The target is a DUF2254 family protein from Streptomyces.

Target sequence: MADAVSEAVRTGPERTDLQDVAFGLRQLTDIAAKALSPGINDPTTAVHALSHSAALLCEMVRQDLGPRLLRDDDEQVRAVLRRPDLRDLLDLAVSQPLRYGAAEPAVLTRIAMLLRELSWCSAPDQHPPIAAALARLRSTIDTQNFQATEHMRLTELIALVDEALAGRWTHGRSR

Starting minibinder sequence: SKEEVANNRLARLVLKLHIDLIMKGDDDPSKMTEDQYRELKSNFKKSFGLEFKDKEEVIEFAKEVLAQ

All structures and binding changes described here are computed predictions, not experimental observations.

## Mutant 1: E4K/L21M

If E4K/L21M is engineered into the starting binder, the target is predicted to find it a far looser partner. The binder's L21, on helix 2, nestles against target I31, H48, A49 and H52, while E4 on helix 1 makes no lasting contact. The mutant cannot be placed reliably on the target. Flexible methionine may fit this patch less well than leucine, though the charge reversal could also matter. The starting design stays.

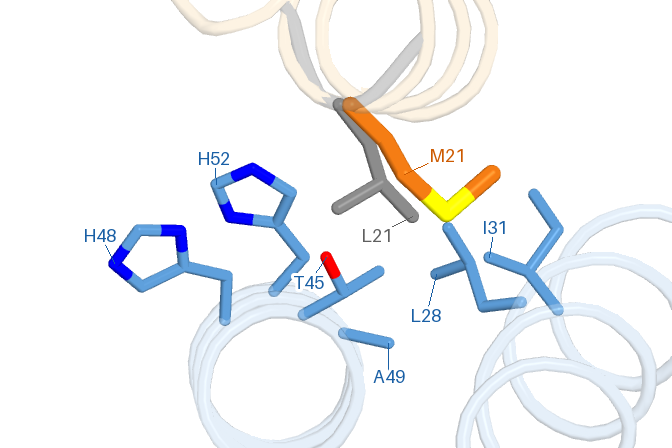
L21M overlaid on the earlier pose near target I31, H48, A49 and H52, with the old side chain in gray, the new one in orange and target residues in blue. Throughout, dashed lines are the polar contacts of just the one model drawn; the text follows the consensus of the predictions, so the two can differ.

## Mutant 2: N8V/L17N/L21V

The N8V/L17N/L21V mutant shows greatly reduced predicted binding. In the starting binder, loop residue N8 hydrogen-bonds to target D17, and both L17 and L21 lean on target H52. Valine's side chain cannot make that hydrogen bond, and replacing both leucines removes hydrophobic surface. Either loss could explain why no clear binding mode emerges.

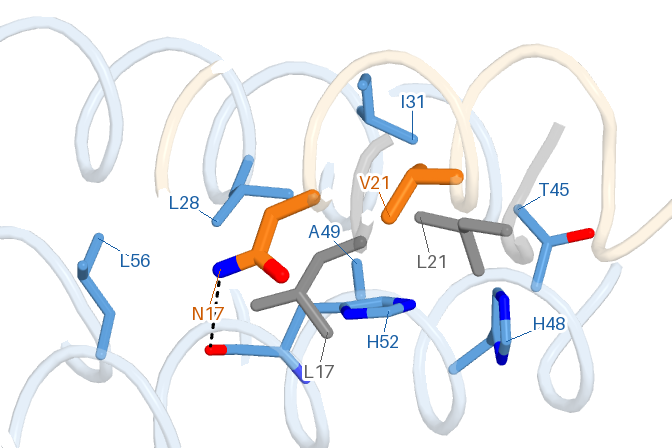
L21V and L17N, with target L28, I31, H48, H52 and L56.

## Mutant 3: H18Y/K24G/E64K

When H18Y/K24G/E64K is introduced into the starting design, modelled binding is severely weakened. The binder's H18 hydrogen-bonds to the backbone of target G24 and lies against Q27 and L28, whereas binder K24 and E64 have no regular partners on the target. The mutant's placement is uncertain. Tyrosine may be too large to sit so close to the target's backbone, but the other substitutions could act through the binder's fold or charge.

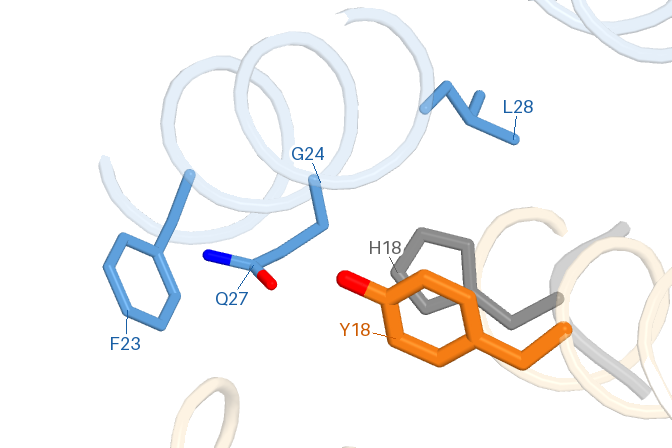
H18Y beside target F23, G24, Q27 and L28.

## Mutant 4: L10V/N43W/F48L

The prediction for L10V/N43W/F48L is heavily impaired binding. Beforehand, binder L10 rests on target V21 and Q63. On the binder's helix 3, N43 grazes target Q27 and I31, and F48 meets target D20. Shrinking the side chains that pack while enlarging one at the margin plausibly spoils the fit, although there is no dependable mutant complex to confirm it.

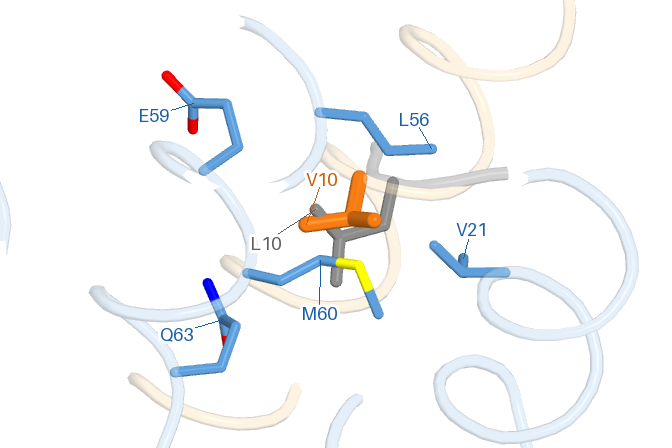
L10V overlaid on the earlier pose, among target V21, L56, E59, M60 and Q63.

## Mutant 5: R9H/L21V/G49W

The R9H/L21V/G49W mutant is expected to bind far less tightly than the starting design. Binder R9 forms a salt bridge with target E59, which a shorter, mostly neutral histidine is unlikely to keep. Valine also has less reach than L21 toward the patch around target I31 and A49, while binder G49 is a loop residue with no persistent contact. With all three changed, the binder finds no convincing position.

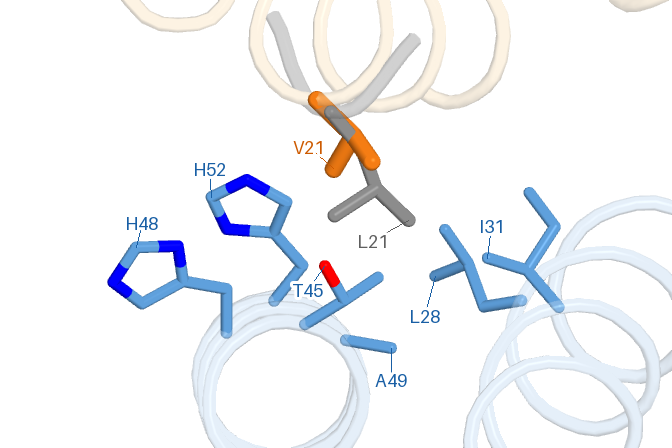
L21V superimposed on the earlier pose, facing target I31, H48, A49 and H52.

## Mutant 6: N8H/S47W

With N8H/S47W built in, the binder is predicted to become a much looser partner. Its S47 only brushes target D20, F23, G24 and Q27, and tryptophan may need more room than that spot offers. N8H also alters the side chain that hydrogen-bonds to target D17. The mutant's docking is unresolved, and neither substitution can be singled out.

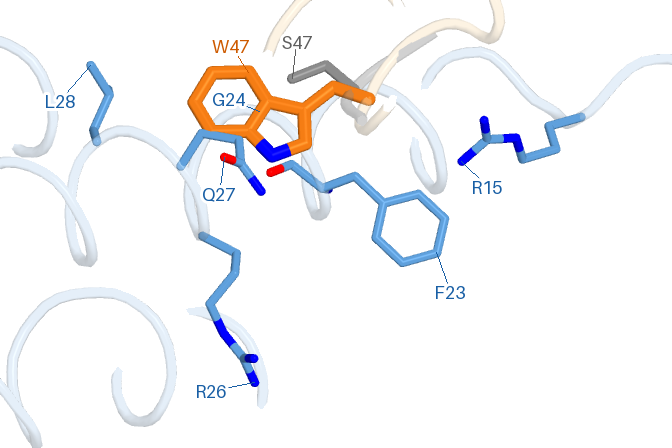
S47W overlaid on the earlier pose, near target F23, G24, R26 and Q27.

## Mutant 7: N8E/K46G

The N8E/K46G mutant shows sharply reduced binding in the calculation. Glutamate puts a negative charge where binder N8 meets target D17, which probably invites repulsion. Glycine removes the binder K46 side chain that lies along target Q27, and it may loosen helix 3. No well-defined complex results.

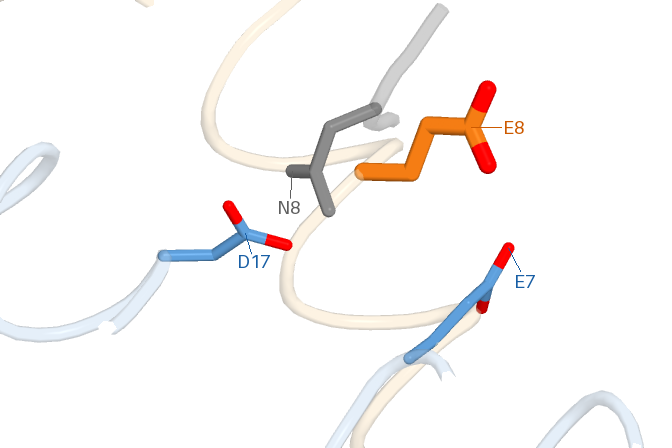
N8E superimposed on the earlier pose, with target E7 and D17.

## Mutant 8: N8I/I22V

When N8I/I22V is introduced, predicted binding is greatly weakened. Isoleucine cannot supply the side-chain hydrogen bond from binder N8 to target D17, and trimming binder I22 may thin its contact with target I31. Both are inferences from the old contacts, since the new arrangement is unreliable. The starting sequence remains the best design so far.

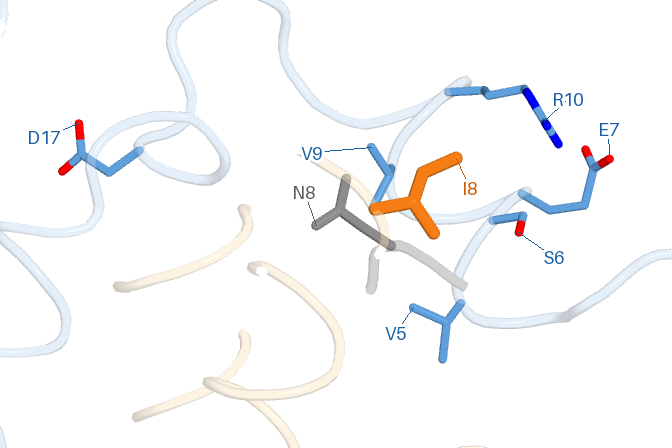
N8I with target V5, S6, E7, V9, R10 and D17.

## Mutant 9: L17G/S47V

The prediction for L17G/S47V is greatly improved binding. Where serine only skimmed the surface, binder V47 sits against target F23, G24 and Q27. A compact hydrophobic side chain seems well suited to the shallow spot that a glycine leaves on a target helix, where tryptophan may have been too much.

Binder G17 gives up leucine's packing against target H52, keeping only a light touch there and on L28. Elsewhere, binder D20 now packs against target H52 and binder R9 against target E59, while binder K46 loses its contact with Q27. Removing the leucine may let helix 2 settle closer, but the two substitutions' contributions cannot be separated. Both are carried forward in the new best design so far.

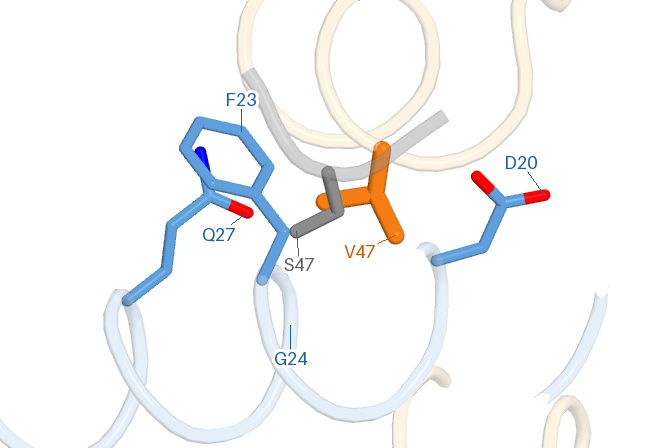
S47V with target D20, F23, G24 and Q27.

## Mutant 10: N8A/D20L/K46R

The N8A/D20L/K46R mutant is expected to bind far less tightly than the best design so far. The binder adopts a different pose. Its D20 had hydrogen-bonded to target H52, but L20 lies against target R62 instead. Binder position 8 trades its hydrogen bond to D17 for a glancing contact with the target's own A8, and R46 loses the contact that K46 had with target F23. The lost polar contacts may have helped to set the binder's position.

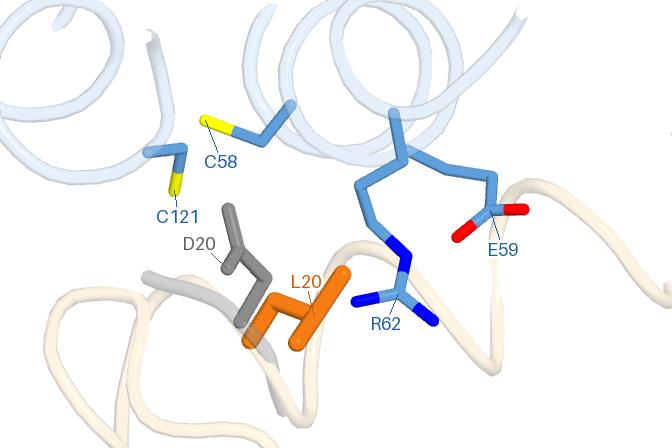
D20L with the old binder overlaid on the new pose, near target C58, E59, R62 and C121.

## Mutant 11: L10E/F48M

If L10E/F48M is engineered into the best design so far, the target is predicted to find it a far looser partner. Binder L10 is by now tucked among target V21, E59, M60 and Q63. Glutamate would bring a charge into a partly hydrophobic site, next to another acid, while F48M removes the ring that rests on target D20. Either could account for the lack of a settled binding mode.

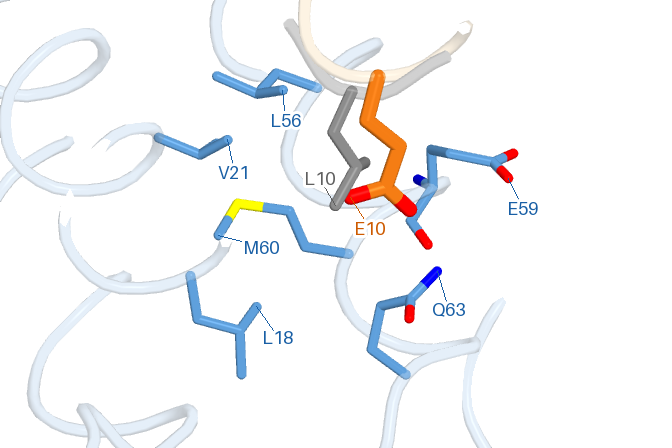
L10E overlaid on the earlier pose, among target V21, E59, M60 and Q63.

## Mutant 12: H18Y/L21R/F48G

The H18Y/L21R/F48G mutant shows much poorer computed binding. Arginine brings a long, charged side chain to the patch where binder L21 meets target I31 and A49. Tyrosine may again crowd target G24, and glycine leaves no side chain to meet target D20. The mutant has no trustworthy placement, so the blame cannot be divided.

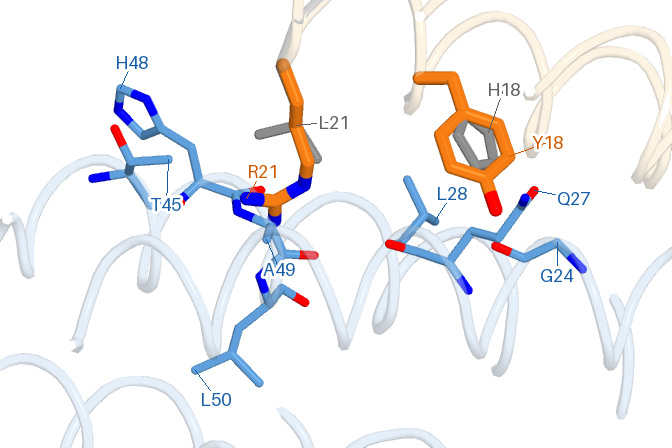
L21R and H18Y superimposed on the earlier pose, with target G24, Q27, L28, H48 and A49.

## Mutant 13: V14I/K16M

When V14I/K16M is introduced into the best design so far, modelled binding is severely weakened. Binder V14 fits against target V21, G24 and L56, whereas K16 hardly reaches target H52. Isoleucine adds just one carbon, yet the mutant no longer docks convincingly. The site may be very tight, but the contacts do not clearly explain so large a loss.

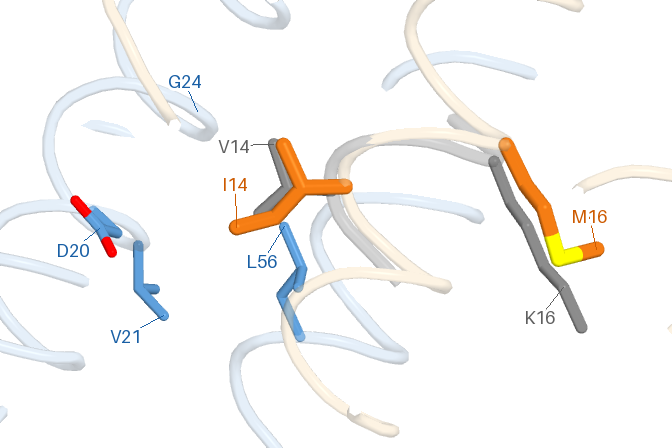
V14I and K16M with target D20, V21, G24 and L56.

## Mutant 14: H18D/N43I/F48H

For H18D/N43I/F48H, the calculation gives strongly impaired binding. In the best design so far, binder N43 hydrogen-bonds to target Q27, which isoleucine's side chain cannot do. H18D would put a charge beside hydrophobic target L28, and F48H offers target D20 a smaller, more polar ring. The resulting complex is too uncertain to show which matters most.

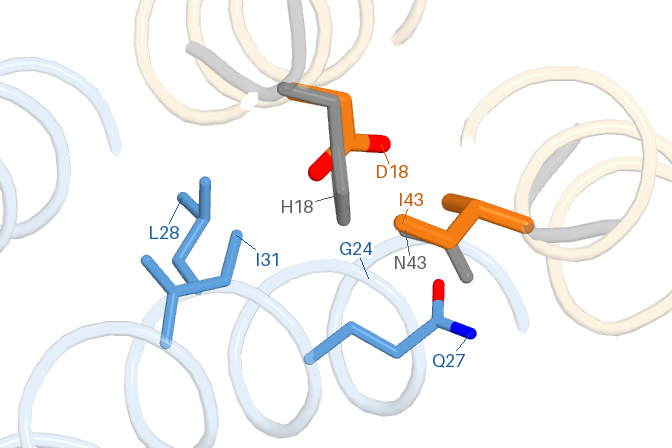
H18D and N43I overlaid on the earlier pose, near target G24, Q27, L28 and I31.

## Mutant 15: H18Y/D20T/L21D

The H18Y/D20T/L21D mutant is expected to bind far less tightly than the best design so far. Aspartate replaces binder L21 with a short, charged group that is probably costly to bury against target I31 and A49. Threonine may not keep binder D20's hydrogen bond to target H52, and tyrosine adds bulk near target G24. No clear pose emerges, and the L17G/S47V design stays.

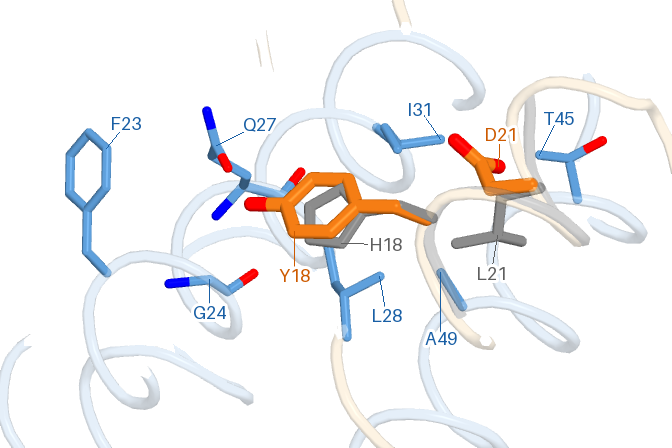
L21D and H18Y superimposed on the earlier pose, with target G24, Q27, L28, I31 and A49.

## Mutant 16: H18L/S42D/Q68F

With H18L/S42D/Q68F built in, the binder is predicted to become a far tighter partner. Binder L18 gives up histidine's hydrogen bond to target G24 and its packing against G24 and Q27, but keeps the contact with L28. Pairing leucine with leucine may avoid the cost of burying a polar group, an advantage that tyrosine and aspartate would not share. Binder positions 42 and 68 make no lasting target contact before or after, though their substitutions could contribute indirectly. All three are kept.

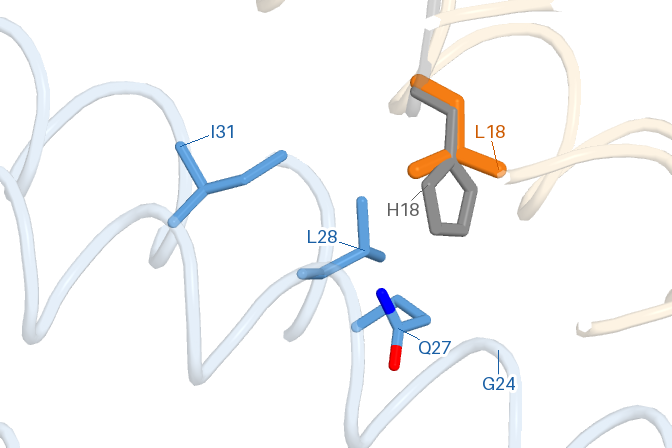
H18L with target G24, Q27, L28 and I31.

## What the predictions favor

The best design overall carries L17G/H18L/S42D/S47V/Q68F. It has a confidently modelled interface and is predicted to bind far better than the start.

Final sequence: SKEEVANNRLARLVLKGLIDLIMKGDDDPSKMTEDQYRELKDNFKKVFGLEFKDKEEVIEFAKEVLAF

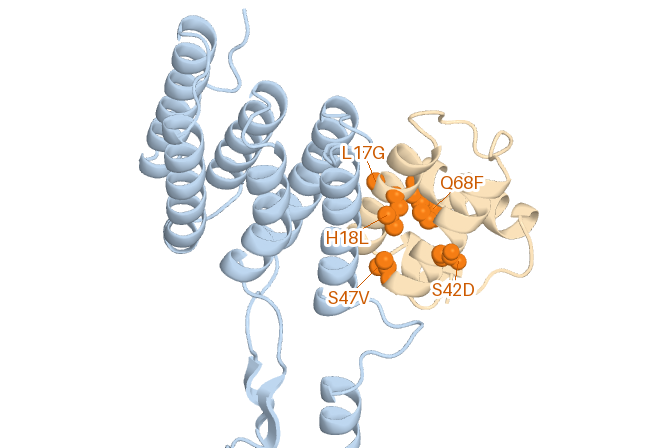
The whole final complex, with the target in pale blue, the binder in pale orange and the side chains that differ from the start as orange spheres.

The predictions favor a stripe of aliphatic side chains along the binder's helix 2. L10, L13 and V14 cover the region around target V21, L56 and M60, L18 meets target L28, and L21 occupies the patch formed by target I31, H48, A49 and H52. Glycine at binder position 17 is favored in combination with a compact valine at 47, which covers target F23, G24 and Q27.

Around this core, the favored design keeps polar partners: binder R9 for target E59, binder D20 for target H52, and binder N43 for target Q27. It also retains the binder's aromatic F48 against target D20, and N8, which ends up against target T16.

The predictions argue against charges at binder positions 10, 18 and 21, large aromatic rings at 18 and 47, and even modest reshaping at 14 and 21. Because every mutant combines substitutions, these preferences are inferred from groups of changes and are not established for any one position.